# Mutating a nanobody against a DnaK suppressor-like protein

The target is a DnaK suppressor protein-like N-terminal domain-containing protein from Gammaproteobacteria.

Target sequence: MTIDLQAKKAELLSKREELLNRLDAIKKDYANGLSADSEEQALQLENAEVLAEISRVTNEDLQKVTQAIERIEHELAQ

Starting nanobody, numbered sequentially rather than by an antibody scheme: DVQLQASGGGSVQAGGSLRLSCVASQNISSFRQLGWYRQVPGSQRERVALIYLSYIGYAGSVEGRFTISRDNAKNSIYLQMNNLKPEDSAVYYCRAVNSGSYWGQGTQVTVSS

This is the structural model for those sequences.
């Protein structure tokens, strides 16, 4: 029981780190621009929209994982 | 400079399958974004499938039917297209993005009813 919760918590912590790393990469890509190629002017706006969409989904997942970790930590404290 | 070579297009009947391949001239593991786009004459290119690090996303019209994947050892990106519909007919382009953006040449997919 407790060992199973510890293993699940470790899995969720690893997933949280993956999601945080993705958000950091998105910040860097957004700040530096993905392309300076003028031939892709129409796609430059689409690239920003893609990064925004991925960031939104990633933040939603991060919230769910964080809540799951908090629930396990509460169970382990009892 | 990165070169992408797309292949695998063709003609199929509705309900059929095709697998598109895109081979890169250099290591694709360095690109944070890889994708497939398609274009019908008279329309803008639309994103079909995308890999960004571990994130994979699809256009709603193809979700559940198309699967994007990568093989870093072969420097290749794939699009498995199942249960094809006439509205999937288009020229398909692969894309890789790092500090620059690179496109393959198009490969025609034609789905007849």
């Amino acid at each position: 029981m407790t060992i199973d919760l510890q293993a699940k918590k470790a899995e969720l912590l690893s997933k949280r780190e993956e999601l945080l790393n993705r958000l950091d990469a998105i910040k860097k890509d957004y700040a530096n621009g993905l392309s300076a190629d003028s031939e892709e002017q129409a796609l430059q706006l689409e690239n920003a929209e893609v990064l925004a969409e991925i960031s939104r989904v990633t933040n939603e997942d991060l919230q769910k994982v964080t809540q799951a970790i908090e629930r396990i930590e509460h169970e382990l404290a009892q | 400079d990165v070169q992408l070579q797309a292949s695998g297009g063709g003609s199929v009947q509705a309900g059929g399958s095709l697998r598109l391949s895109c081979v890169a001239s250099q290591n694709i593991s360095s690109f944070r974004q890889l994708g497939w786009y398609r274009q019908v004459p008279g329309s803008q290119r639309e994103r079909v499938a995308l890999i960004y690090l571990s994130y994979i996303g699809y256009a709603g019209s193809v979700e559940g039917r198309f699967t994007i994947s990568r093989d870093n050892a072969k420097n290749s990106i794939y699009l498995q297209m199942n249960n094809l519909k006439p509205e999937d007919s288009a020229v398909y382009y692969c894309r890789a993005v790092n500090s620059g953006s690179y496109w393959g040449q198009g490969t025609q997919v034609t789905v007849s009813s």

All structures and binding effects here are computed estimates, and none has been tested experimentally.

## 1. Positions 32, 52 and 100

The first mutant changes the binder's R to K at position 32, Y to F at 52 and G to A at 100. Predicted affinity falls sharply against the reference (the best design so far, here the starting one).

No reliable binding mode emerges. Originally, R32 forms a salt bridge with target D29, while Y52 hydrogen bonds to D29 and the backbone of target A25 and I26. Phenylalanine lacks the hydroxyl for those bonds, a plausible cause, though three simultaneous mutations leave the blame uncertain.

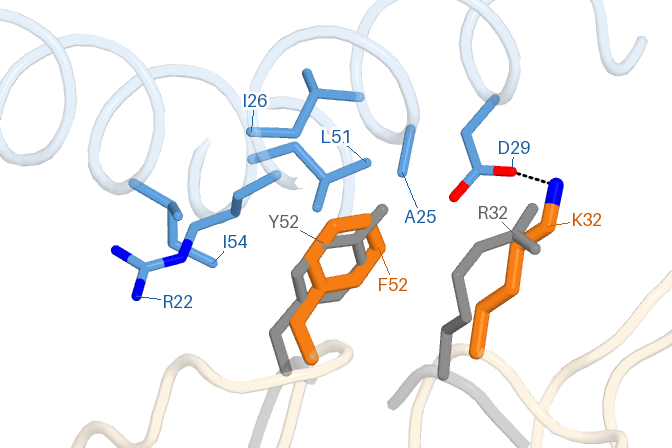
Y to F at 52 and R to K at 32, old side chains in gray and new in orange, with target residues including A25, I26 and D29 in blue. These views use one predicted model apiece and draw its polar contacts as dashes; the text counts only contacts that most of the models share.

## 2. Position 101

With S to T at position 101, predicted affinity rises, and this mutant becomes the reference.

Serine only grazes target D37, whereas threonine hydrogen bonds to target N47. Its extra methyl group may help orient the hydroxyl. The gain comes even though binder R95 loses its salt bridge to target E46.

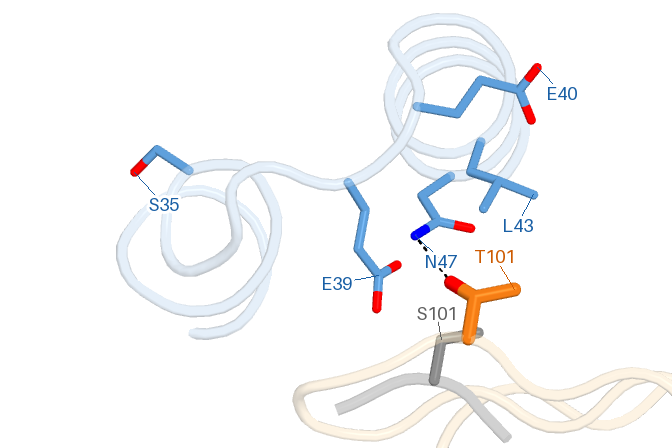
S to T at 101, with target S35, E39, L43 and N47.

## 3. Position 52

Changing Y to K at position 52 is expected to give a much weaker binder.

Besides making its hydrogen bonds, the tyrosine nestles against target R22, A25, I26, L51 and I54. Lysine could in principle pair with target D29, but no convincing complex forms. A flexible, charged chain seems a poor substitute for a ring in this largely hydrophobic patch.

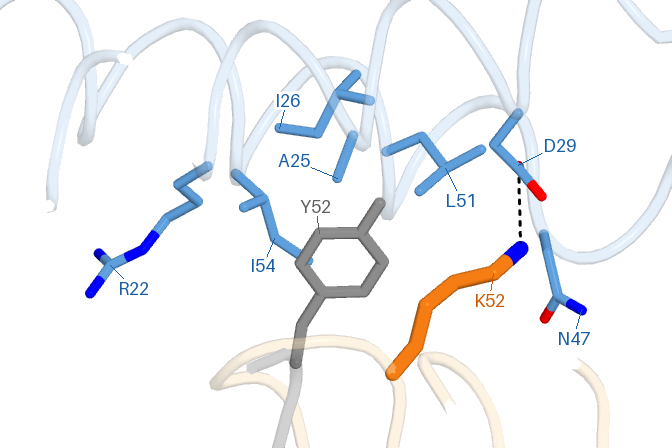
Y to K at 52, among target R22, I26, D29, L51 and I54.

## 4. Positions 53, 54 and 99

This mutant combines L to A at position 53, S to P at 54 and S to T at 99. Predicted affinity drops steeply.

In the reference, L53 rests on target R22, and S54 hydrogen bonds to target E18 and R22. The mutant cannot be placed reliably. Proline may distort CDR2, the second binding loop, but its effect is not separated from the others.

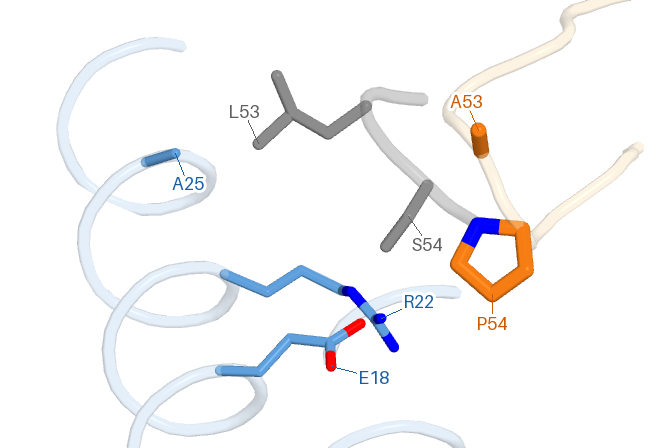
S to P at 54 and L to A at 53, with target E18, R22 and A25.

## 5. Positions 50, 99 and 100

Next come L to V at position 50, S to I at 99 and G to R at 100. The mutant is expected to be a stronger binder, so all three carry forward.

Binder L50 lies against target V50 and I54, while the shorter valine only brushes target V50. Positions 99 and 100 make no consistent contact before or after, so the mutated residues' contacts don't explain the gain. It may be indirect: binder Q33 gains a hydrogen bond to the backbone of target N47, and binder R32 and Y52 settle against target D29.

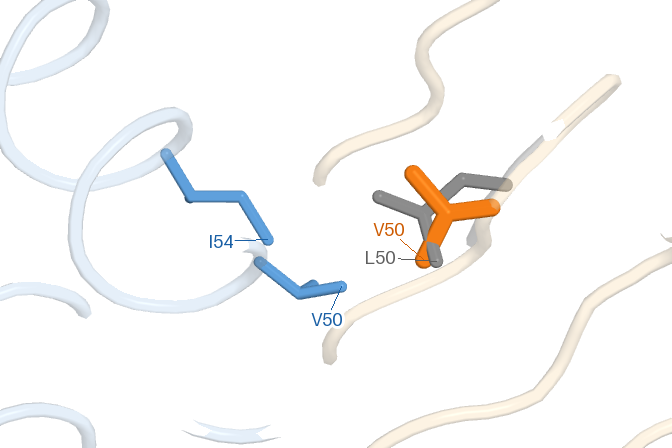
L to V at binder position 50, beside target V50 and I54.

## 6. Positions 54 and 101

Pairing S to G at position 54 with T to H at 101 leaves predicted affinity about the same, and the reference stays.

Glycine gives up the hydrogen bonds to target E18 and R22, and histidine leans on target N47 instead of bonding to it. Among other shifts, the backbone of binder L53 bonds to target R22 and binder R95 regains its salt bridge with target E46. Gains and losses may simply cancel.

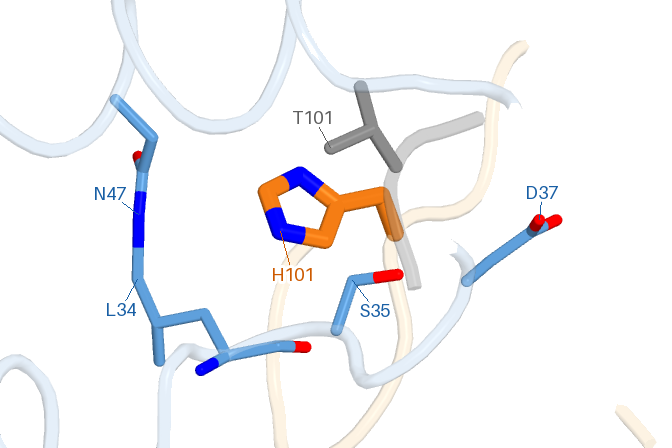
T to H at 101, with target L34, S35, D37 and N47.

## 7. Positions 53, 54 and 99

Here the mutations are L to H at position 53, S to A at 54 and I to L at 99. Predicted affinity falls.

Histidine loses leucine's packing against target R22 and hardly reaches target A25. Alanine cannot make serine's bonds to target E18 and R22, and L99 only skims target E40. The likely problem is that CDR2 sheds contacts with little in return.

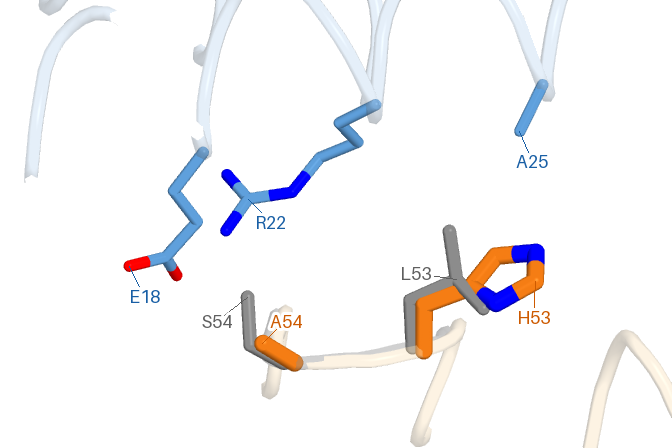
S to A at 54 and L to H at 53, near target E18, R22 and A25.

## 8. Positions 32, 52 and 101

A mutant with R to N at position 32, Y to R at 52 and T to E at 101 is expected to bind far more weakly.

The replaced residues supply the salt bridge to target D29, the ring against target I26, L51 and I54, and a hydrogen bond to target N47. With no dependable model of the new complex, any of these could be responsible.

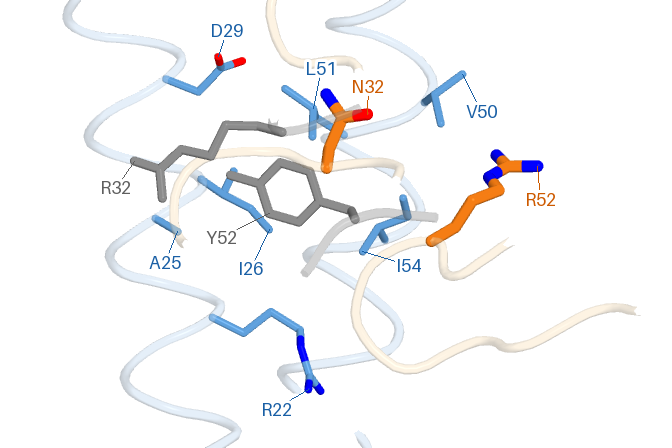
Y to R at 52 and R to N at 32, with target I26, D29, L51 and I54.

## 9. Positions 53 and 95

Taken together, L to E at position 53 and R to W at 95 lower predicted affinity.

Glutamate might seem a good partner for target R22, yet it makes no lasting contact where leucine packed. Tryptophan loses arginine's hydrogen bond to target N47, and binder Q33 loses its bond to that residue's backbone. A new salt bridge from binder R45 to target E46 apparently cannot compensate.

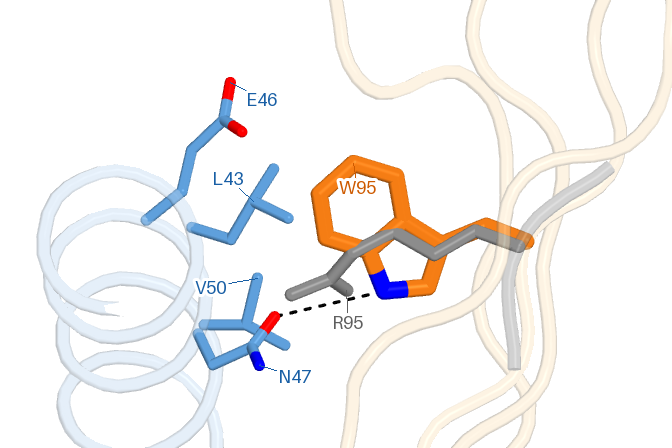
R to W at 95, with target L43, E46, N47 and V50.

## 10. Positions 33 and 54

This mutant carries Q to H at position 33 and S to Y at 54. Its predicted affinity is far lower.

In the reference, Q33 touches target V50 and bonds to the backbone of target N47, while S54 sits at target E18 and R22. Tyrosine may be too bulky for the serine's place, but the mutant's binding mode is unresolved and the histidine could also matter.

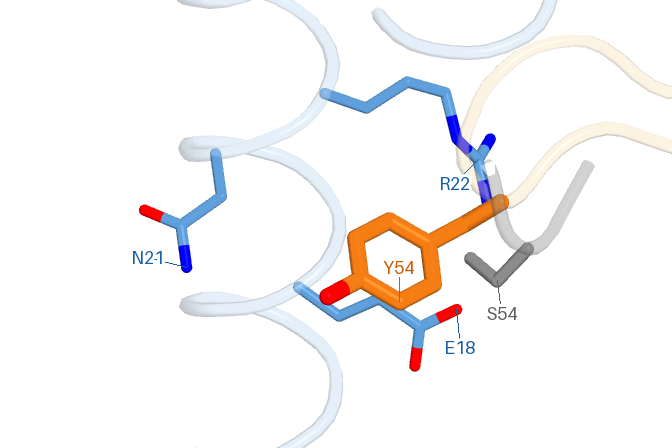
S to Y at 54, overlaid on the reference pose, with target E18, N21 and R22.

## 11. Positions 52 and 55

With Y to F at position 52 and Y to W at 55, the nanobody is expected to be a much weaker binder.

F52 keeps most of the ring's packing but loses the hydrogen bonds to target A25, I26 and D29. W55 still meets target R22 and I54, but trades target V57 for E53. Aromatic packing alone appears insufficient, although either mutation could drive the loss.

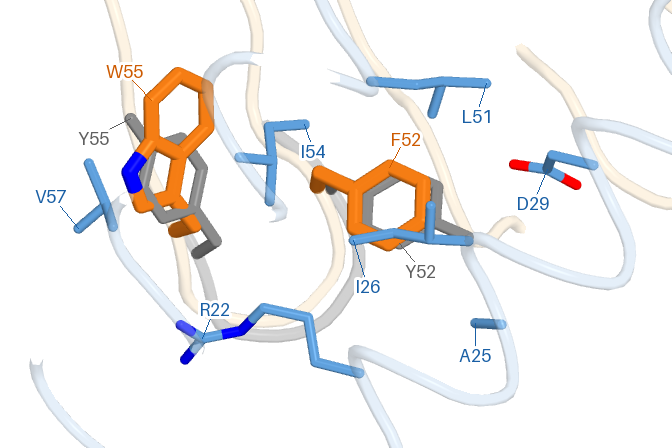
Y to F at 52 and Y to W at 55, with target R22, I26, D29, I54 and V57.

## 12. Positions 52 and 54

Combining Y to F at position 52 with S to I at 54 makes predicted affinity fall a long way.

Both mutations remove hydroxyls, one serving target A25, I26 and D29 and the other target E18 and R22. Isoleucine also adds branched bulk to the loop. These are reasonable suspects, but the modeled complex is too uncertain to show new contacts.

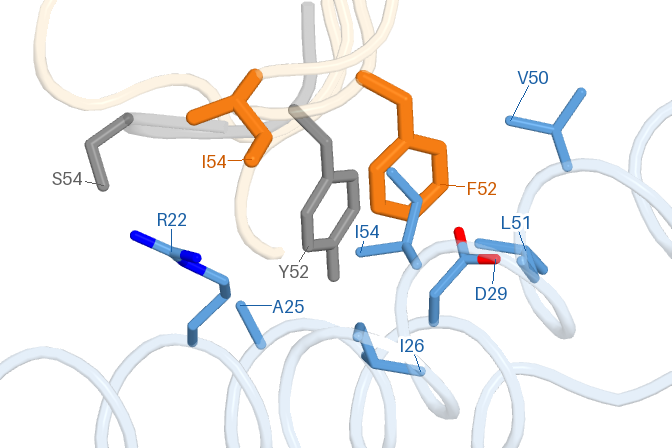
Y to F at 52 and S to I at 54, with target R22, A25, I26 and D29.

## 13. Positions 33 and 54

The mutations are Q to W at position 33 and S to G at 54. Predicted affinity rises, and both enter the reference.

Tryptophan exchanges glutamine's bond to the target N47 backbone for packing across target L34, V50 and L51, a hydrophobic surface suited to a broad ring. Glycine drops serine's hydrogen bonds, but the binder's L53 backbone again bonds to target R22. Binder R32 also reaches the backbone of target L34, while binder Y37 lets go of target E46.

Glycine also appears in mutant 6 without a net gain, so tryptophan is the likelier contributor, though neither is tested alone.

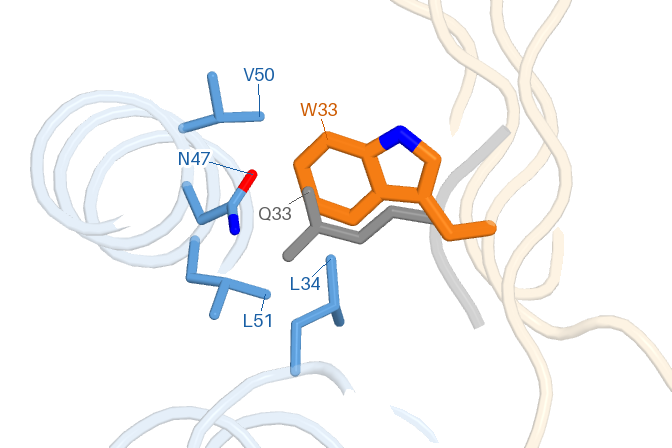
Q to W at 33, with target L34, N47, V50 and L51.

## 14. Position 101

On its own, T to I at position 101 sharply reduces predicted affinity.

In the new reference, T101 hydrogen bonds to target S35 and E39, with a backbone bond to target D37. Isoleucine is similarly branched but has no hydroxyl, and it only grazes target Q44 and N47. The nanobody shifts, and its R32 and W33 lose target L34. This suggests that threonine anchors CDR3 to the target's polar loop.

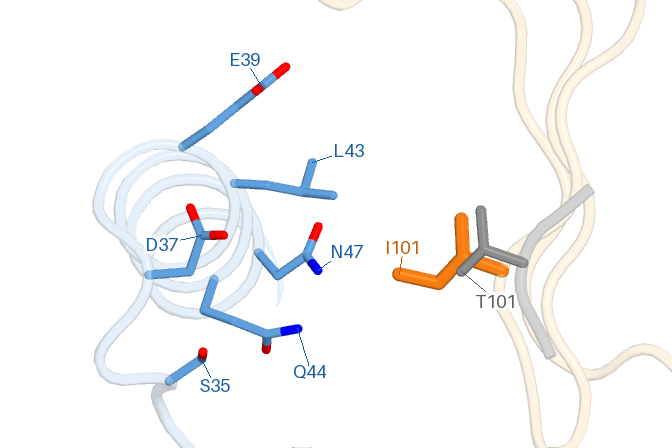
T to I at 101, with target S35, D37, E39, Q44 and N47.

## 15. Positions 52, 55 and 100

This mutant has Y to N at position 52, Y to H at 55 and R to K at 100. It is expected to bind much more weakly.

The two tyrosines together cover target R22, I26, L51, I54 and V57, and R100 now forms a salt bridge with target D37 in the reference. The mutant finds no clear docking arrangement, perhaps because smaller, more polar side chains cover the helices poorly.

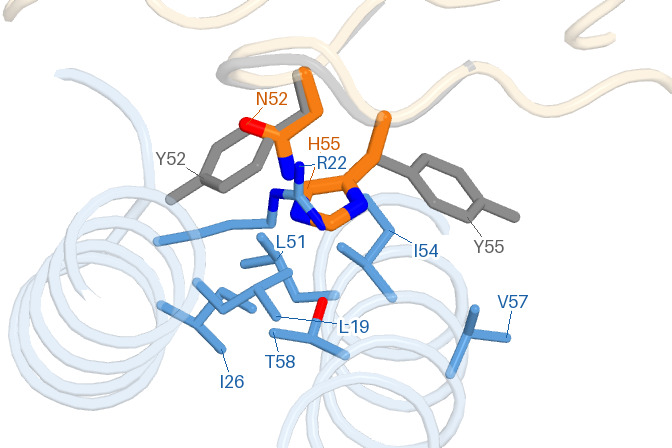
Y to N at 52 and Y to H at 55, overlaid on the reference pose, with target R22, I26, L51, I54 and V57.

## 16. Positions 32 and 55

After R to L at position 32 and Y to G at 55, predicted affinity plunges.

Leucine cannot reproduce arginine's salt bridge to target D29 or its bond to the target L34 backbone. Glycine removes the ring lying on target R22, I54 and V57. Either loss could explain why no trustworthy complex appears.

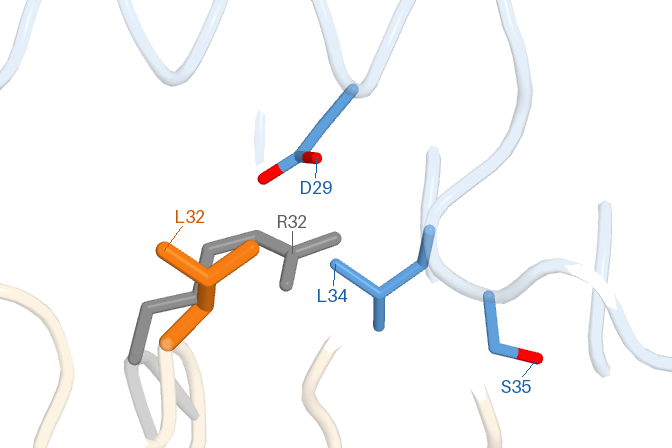
R to L at 32, overlaid on the reference pose, with target D29, L34 and S35.

## 17. Position 100

Swapping R to N at position 100 leaves predicted affinity essentially unchanged, and the reference keeps arginine.

Asparagine still rests against target D37 but cannot form the salt bridge. That charge pair seems to add little, as often happens when water competes for the charges.

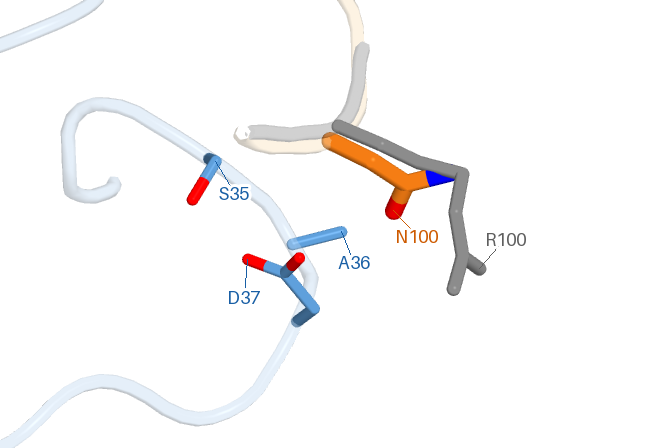
R to N at 100, beside target S35, A36 and D37.

## 18. Position 55

The single mutation Y to F at position 55 is expected to produce a far weaker binder.

Y55 packs against target R22, I54 and V57, which phenylalanine should also manage, yet the mutant has no well-defined placement. The only chemical difference is the hydroxyl, and the modeled contacts do not explain why it matters.

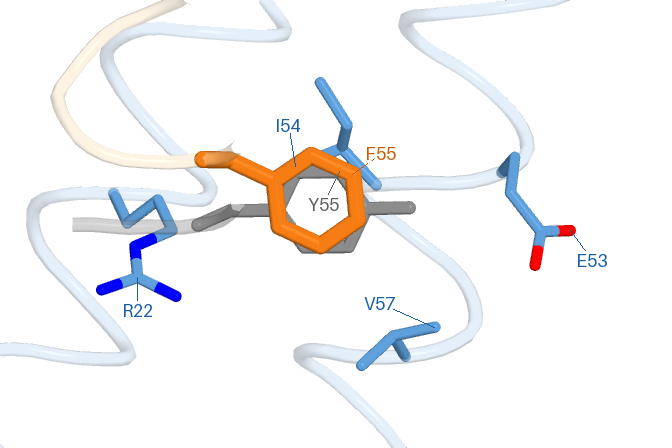
Y to F at 55, with target R22, E53, I54 and V57.

## 19. Positions 50, 54 and 101

This mutant brings together V to I at position 50, G to T at 54 and T to I at 101. Predicted affinity falls heavily.

Binder I50 gains packing with target I54, and binder T54 hydrogen bonds to target E18 and R22. However, I101 leaves target S35, D37 and E39 for target L43, and binder R32 and W33 again lose target L34. Mutant 14 makes I101 the main suspect, and the added contacts do not rescue it.

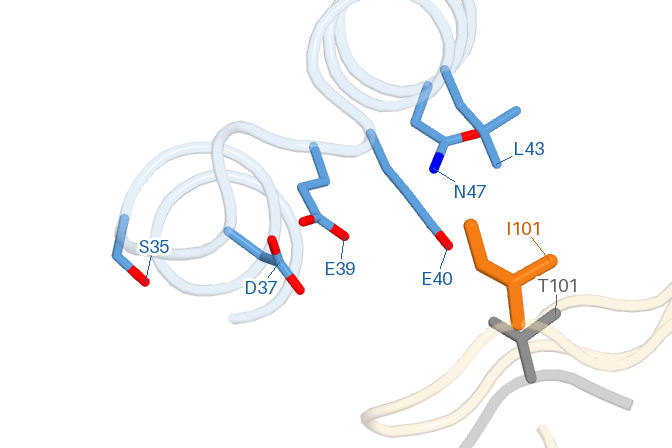
T to I at 101, with target S35, D37, E39 and L43.

## What this target wants from a binder

The best design is mutant 13, expected to be a much stronger binder than the starting nanobody. It carries Q to W at position 33, L to V at 50, S to G at 54, S to I at 99, G to R at 100 and S to T at 101.

Final sequence: DVQLQASGGGSVQAGGSLRLSCVASQNISSFRWLGWYRQVPGSQRERVAVIYLGYIGYAGSVEGRFTISRDNAKNSIYLQMNNLKPEDSAVYYCRAVNIRTYWGQGTQVTVSS

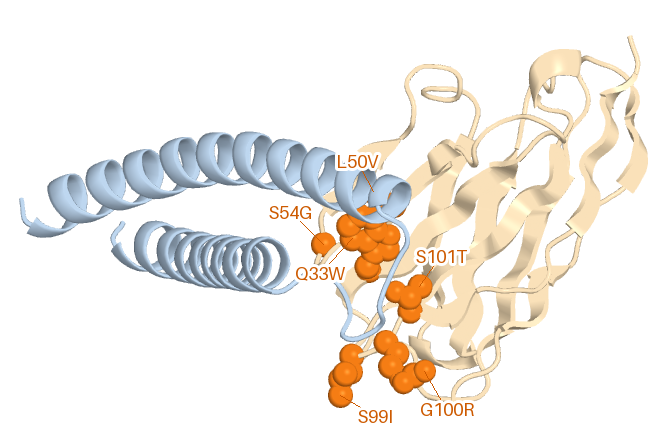
The final complex, with the target pale blue, the binder pale orange and side chains that differ from the start as orange spheres.

Against the target's helices, the predictions favor tyrosines at binder positions 52 and 55. Y52 combines hydrophobic packing with hydrogen bonds to target D29 and the nearby backbone, while Y55 covers target R22, I54 and V57. Every mutant that replaces either fares far worse, even with phenylalanine.

They also favor a grip on the target loop around L34 to E39. A large aromatic at binder position 33 spans target L34, V50 and L51, and threonine at 101 offers a hydroxyl to target S35 and E39. Binder R32 and R95 pair with target D29 and E39, and L53 rests on target R22. These three look worth keeping, though they are only changed alongside other residues.

Position 54 does best with glycine or serine, and position 100 accepts asparagine as readily as arginine. The predictions argue against losing either tyrosine, placing isoleucine at 101 and, less certainly, putting proline or bulky side chains at 54.